Q: The target is a polymerase nucleotidyl transferase domain-containing protein, with this sequence: MPVRLLSSAVLKWPDARTVDQAVRHWAEGVRRKRPELLRIGYFGSYACGNWGVGSDVDLLIIVESSRQPFERRGSEWDVAELPVPADVMVYTREEWNSLRARGRFYQTIMQEAVWVYVKEAKSHEASLKT

The starting design is an 81-residue minibinder: SQRERTLLILAQLLFQLIEAAKKSTDKEAVERDIIAIVRQFVKYGLADDLRKLIAENAGKMSPEYAAFALEQIEKIEKEAQ

Predicted starting complex, target first:
Amino acid sequence: MPVRLLSSAVLKWPDARTVDQAVRHWAEGVRRKRPELLRIGYFGSYACGNWGVGSDVDLLIIVESSRQPFERRGSEWDVAELPVPADVMVYTREEWNSLRARGRFYQTIMQEAVWVYVKEAKSHEASLKT
Amino acid sequence: SQRERTLLILAQLLFQLIEAAKKSTDKEAVERDIIAIVRQFVKYGLADDLRKLIAENAGKMSPEYAAFALEQIEKIEKEAQ
């Protein structure tokens, strides 16, 4: 069974390479301005390669802490330079670690996400993760 | 604001579709792309903004595609309720 989406579109929706490059460029600017930032990645259709006309990019941002409730955090992140709409999810370190034991969402993300920024862990912690 | 940023992105893509539709002989492909863009506007709460954009750009769109887009806004809004 072919998995192919309609491809004879007249609109050239931004492809995966274009979106990947834009997210990486955006992340470079953001990480210099946001000391709380720990990780940036994207998942969903652009990470899996099944994007099409109408696709947005699903951004995942992990921060040390936030003063905002979960549902309000995404609007604090300026994504206007991205070439497609973005769904922005922002977790604190504690919240993200708490999802590890519970969710198909966490498992899906860890399997498919493209991580464009990961703050370097202290060397002692990194050596324990083998 | 997030709303204004999303509107800017989607408006740019809409204008690209309007120009591409002028060159296309494949009506079904244009209509599928219209549906996809309308779904994005509705998803982000921008249906009324899209109606305004269609009205403001009526001279640049074929009347058939403009009417189709307006029909799709209503249809997709109802699906979301």

Where do they meet?

A: The binder's first two helices lie against mostly loop regions of the target: S8 to P14, V53 to D56, and parts of D78 to D87. Every structure and binding outcome here is computed, not measured.

Q: Take the binder mutant D26Y/Q40L/Y44A. D26 grazes target S8, Q40 hydrogen-bonds to target G54's backbone, and Y44 bonds to target D56 and D87 while resting on P85. Is it predicted to bind better?

A: No, worse, and it has no reliable pose. Leucine and alanine cannot make those side-chain hydrogen bonds, a plausible cost, though no change is isolated.

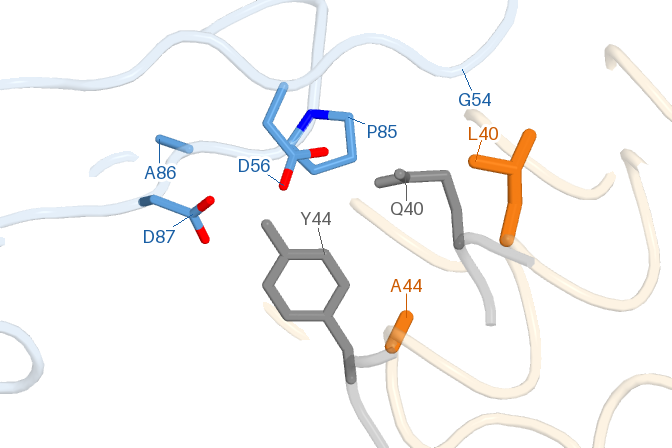
Q40L and Y44A near target G54, D56, P85 and D87, with old side chains gray, new ones orange and target residues blue. These views use one predicted model apiece and draw its polar contacts as dashes; the text goes by what most predictions agree on, which may be fewer bonds.

Q: In Q16V/R32M/K43R, Q16 brushes target L11 and K12, R32 brushes target L6 and S8, and K43 forms salt bridges with target D56 and D87. How does it rank against the incumbent, the best design so far?

A: Below it in predicted binding, with its placement uncertain. K43R keeps the positive charge, and the contacts don't identify a culprit.

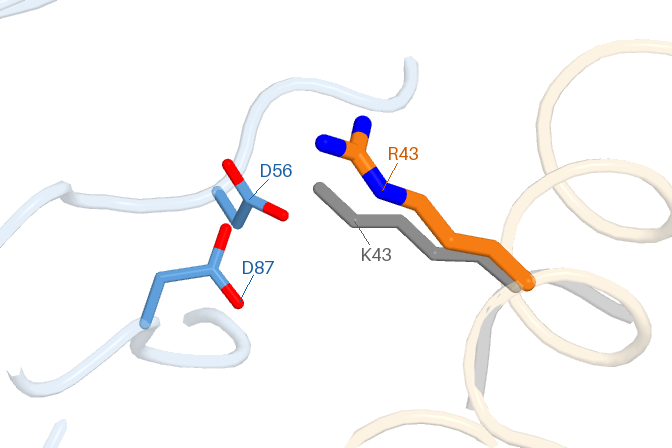
K43R near target D56 and D87, with the mutant laid onto the earlier pose.

Q: R5 pairs with target D78, Q16 skims target L11 and K12, and D33 hydrogen-bonds to the backbone of target V10 and L11. Does R5N/Q16K/D33Q strengthen binding?

A: No, predicted binding weakens, and no dependable pose emerges. Losing the charges at binder positions 5 and 33 could both matter.

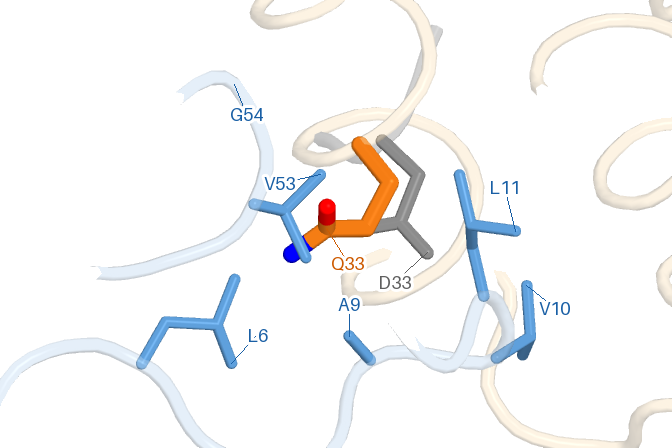
D33Q near target A9 to L11 and V53, with the mutant laid onto the earlier pose.

Q: I only have budget for improvements. Does R32Q qualify, given that R32 just grazes target L6 and S8?

A: It doesn't; predicted binding goes down and the pose is uncertain. Such light contacts don't explain the loss.

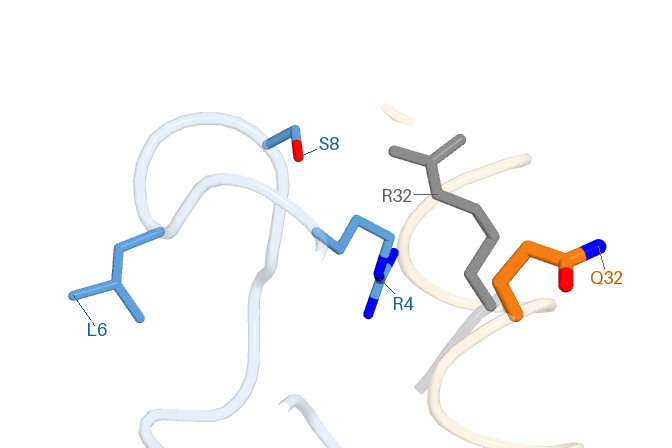
R32Q near target R4, L6 and S8.

Q: Binder L13 rests on target W13 and P14. Is binding preserved, improved or reduced after L13Y?

A: Greatly improved, in the prediction, so this becomes the incumbent. Tyrosine keeps those contacts, adds target L11 and hydrogen-bonds to target P83's backbone. Its ring probably covers more nonpolar surface while its hydroxyl reaches a neighbouring loop.

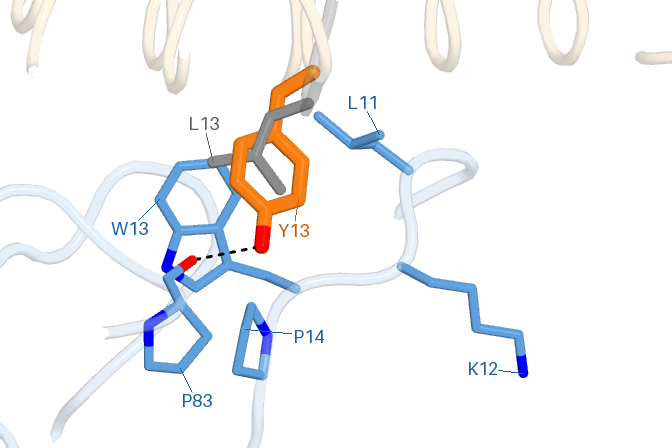
L13Y among target L11, W13, P14 and P83.

Q: Binder I9 now sits against target V84. Tell me plainly whether I9L helps or harms.

A: It is predicted to help, and is carried forward with L13Y. Leucine contacts target P83, V84 and P85, and binder Q2 gains a hydrogen bond to target W77's backbone. Branching farther from the main chain may suit this proline-rich surface.

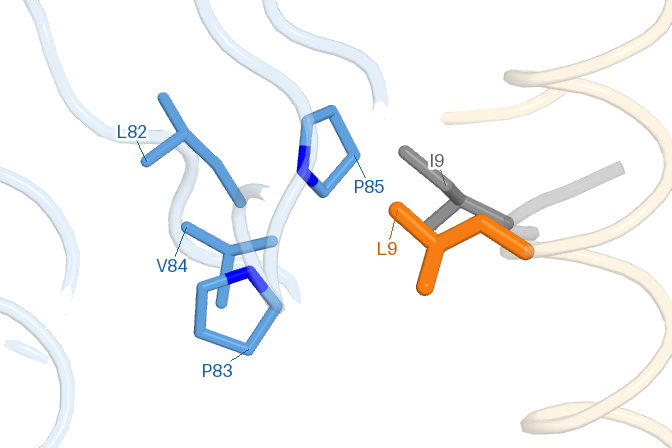
I9L beside target L82 to P85.

Q: D33 nestles against target A9, L11 and V53, bonding to the V10 and L11 backbone. Does the binder do better with D33E?

A: No, it is predicted to do far worse. Glutamate makes no lasting contact, and binder A36 and I37 lose their hold on target V53, L11 and W13. The charge is unchanged, so the extra length probably spoils the fit.

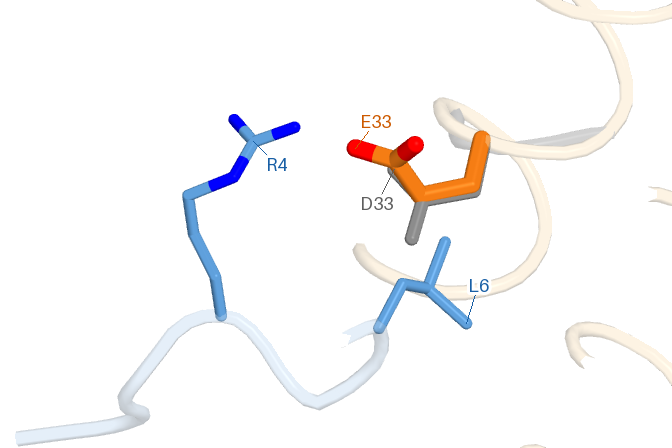
D33E with target R4 and L6, the old binder laid onto the new pose.

Q: In the incumbent, R32 hydrogen-bonds to target S7. Where does R32G rank?

A: About level in predicted binding, so it isn't kept. Glycine makes no steady contact, suggesting that bond is dispensable here. The earlier R32Q loss, on a different background, remains unexplained.

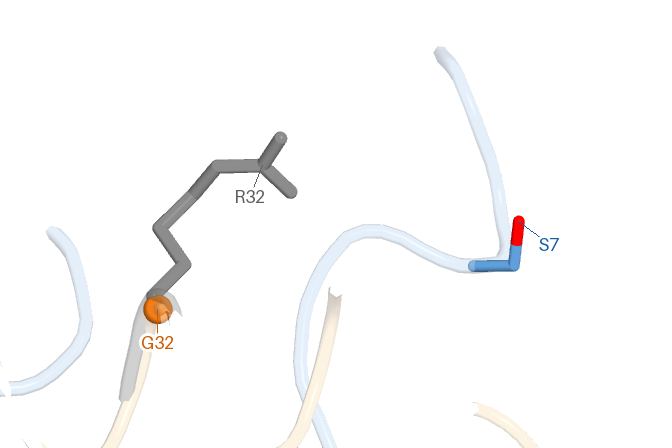
R32G near target S7.

Q: R5 pairs with target D78, D33 holds the target's V10 and L11 backbone, and L50 has no steady contact. Does R5N/D33E/L50A bring stronger binding?

A: No, predicted binding weakens sharply, with no trustworthy pose. D33E alone is already very costly, so this says little about the other changes.

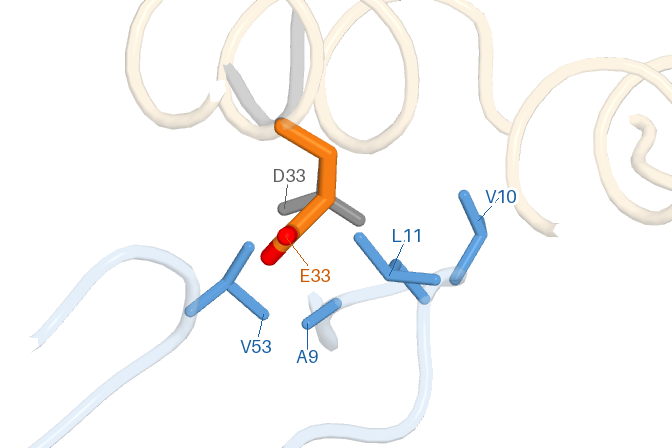
D33E near target A9 to L11 and V53, with the mutant laid onto the earlier pose.

Q: M61, in a binder loop, makes no consistent target contact. Does M61I earn a place in my budget?

A: It doesn't; predicted binding is about flat. Isoleucine also stays clear of the target, which probably explains the indifference.

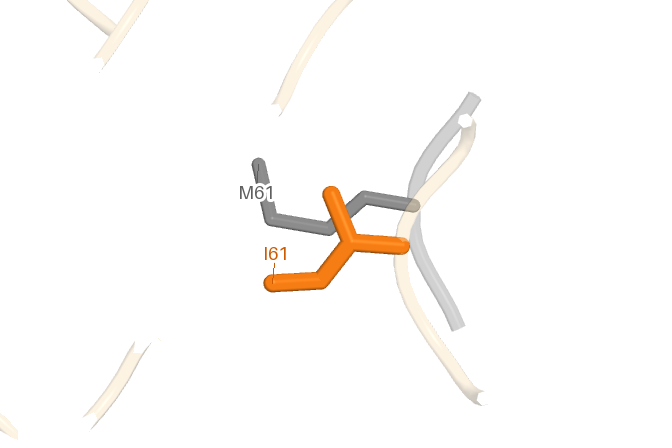
M61I, with no target residue close enough to draw.

Q: Binder A20 and V30 both lean on target V10, and R32 bonds to target S7. Does A20S/V30L/R32N preserve, improve or reduce binding?

A: The prediction is reduced binding. Serine only grazes V10, leucine still rests on it, and asparagine loses the S7 bond. A polar serine beside a nonpolar valine may be unfavorable, but the changes aren't separated.

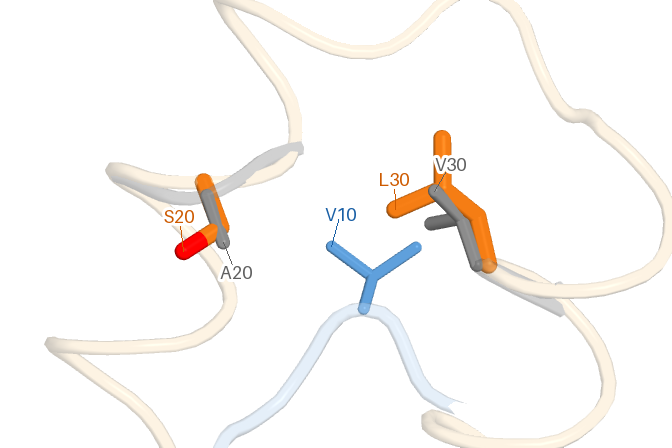
V30L and A20S around target V10.

Q: Does D33N help or harm, at the residue bonding to the target's V10 and L11 backbone?

A: It harms predicted binding badly. Asparagine keeps the L11 bond and touches target L11 and V53, but loses the V10 bond and the A9 contact. It is close to aspartate in size, so the likely need is a carboxylate, whose oxygens can both accept hydrogen bonds from backbone NH groups.

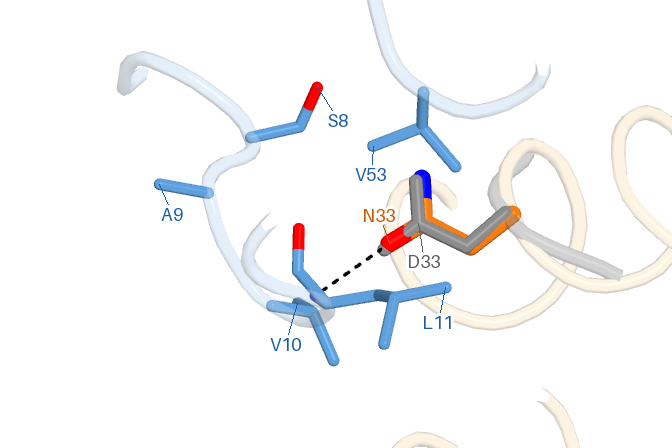
D33N beside target S8 to L11 and V53.

Q: D33 also lies against the nonpolar target residues A9, L11 and V53. Is binding better with D33V?

A: No, far worse by prediction. Valine touches target V10 and L11 but cannot hydrogen-bond through its side chain, and binder Y13 and L17 lose contact with L11. Nonpolar packing apparently cannot replace the backbone bonds.

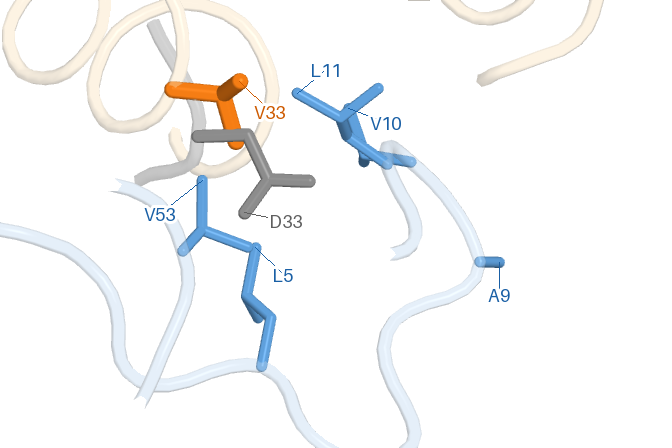
D33V near target A9 to L11 and V53.

Q: Binder L17 rests on target L11. How should L17D be ranked?

A: Far below the incumbent in predicted binding. Aspartate still touches L11, but binder D33 loses target A9 and its V10 bond, and binder I37 loses target W13. A charge against this greasy patch probably unsettles the surrounding contacts.

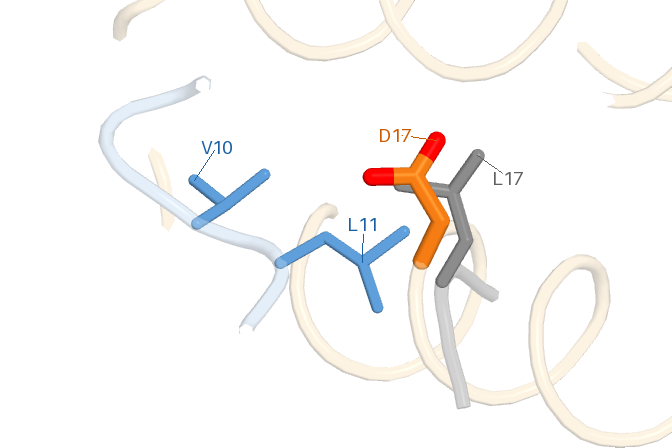
L17D beside target V10 and L11.

Q: Does D33Q on its own, replacing the aspartate that bonds to target V10 and L11, give stronger binding?

A: No, predicted binding weakens greatly. Glutamine touches target V10, L11 and V53, but keeps only the L11 backbone bond. Longer and neutral, it seems to lack both the geometry and the charge of aspartate.

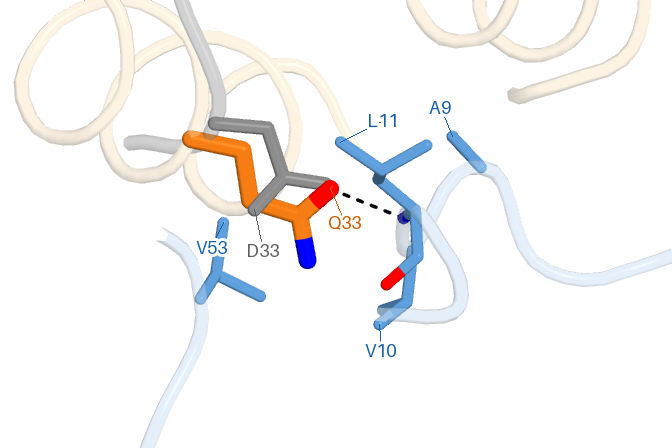
D33Q beside target A9 to L11 and V53.

Q: Consider D33Q/Y44R/E71K. D33 holds that same backbone, Y44 bonds to target D56 and rests on P85, and E71 has no steady contact. Is it worth my budget?

A: It isn't; predicted binding drops steeply and the pose is unreliable. D33Q could account for that alone, leaving the other changes unjudged.

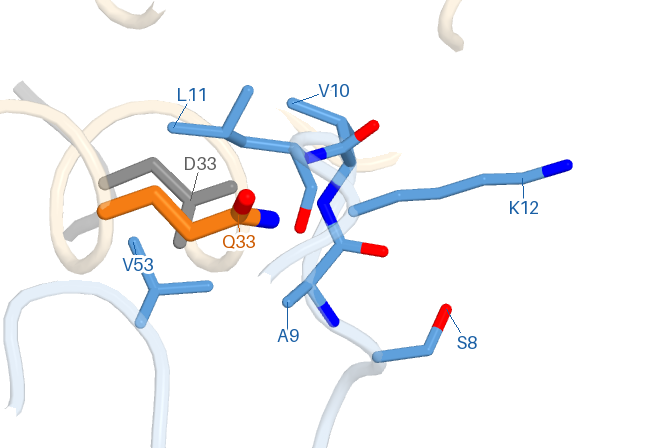
D33Q near target S8 to K12 and V53, with the mutant laid onto the earlier pose.

Q: Binder Q2 bonds to target W77's backbone, A36 sits on target V53, and Y44 contacts target D56 and P85. Is binding preserved, improved or reduced with Q2N/A36G/Y44R?

A: Improved, as modelled, and this becomes the incumbent. R44 forms salt bridges with target D56 and D87 and bonds to the A86 backbone, while binder Q40 gains a bond to D56 and contact with P85. N2 only brushes target S75, G36 skims target V53 and G54, and binder I37 loses target L11 and W13. A positive charge facing the acidic pair is a plausible source of the gain, though Y44R is never tested alone.

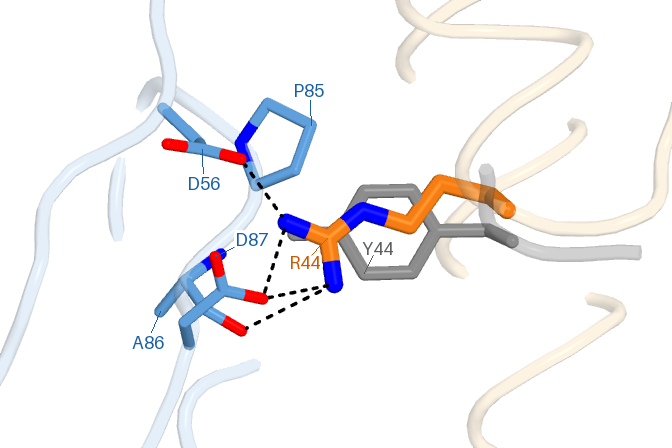
Y44R near target D56, P85, A86 and D87.

Q: Which design is best overall?

A: That one, carrying Q2N/I9L/L13Y/A36G/Y44R. It has a confidently modelled interface and is predicted to bind far better than the start. Its sequence is: SNRERTLLLLAQYLFQLIEAAKKSTDKEAVERDIIGIVRQFVKRGLADDLRKLIAENAGKMSPEYAAFALEQIEKIEKEAQ

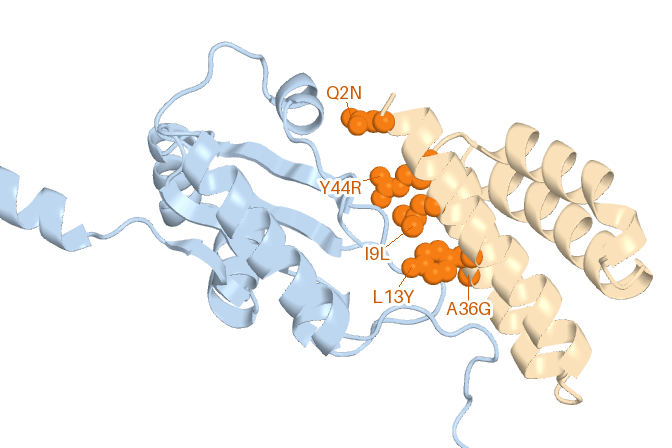
The final complex, with the target pale blue, the binder pale orange and side chains that differ from the start as orange spheres.

Q: What does this target want from a binder?

A: The predictions favor aspartate at binder position 33, gripping the backbone of target V10 and L11. They favor tyrosine at 13, bridging the target's W13 region and P83, and leucine at 9, along target P83 to P85. Nonpolar binder residues complete the packing: L10 on target P85, L17 on target L11, and A20 and V30 on target V10.

The best design also meets the target's acids with positive side chains, R5 facing D78 and K43 and R44 facing D56 and D87, with polar Q40 alongside. That evidence is less direct, since these positions change only in combinations. Binder position 61 looks tolerant, and 32 gives mixed results. The predictions argue most strongly against placing an acid at 17, or lengthening, neutralizing or making nonpolar the aspartate at 33.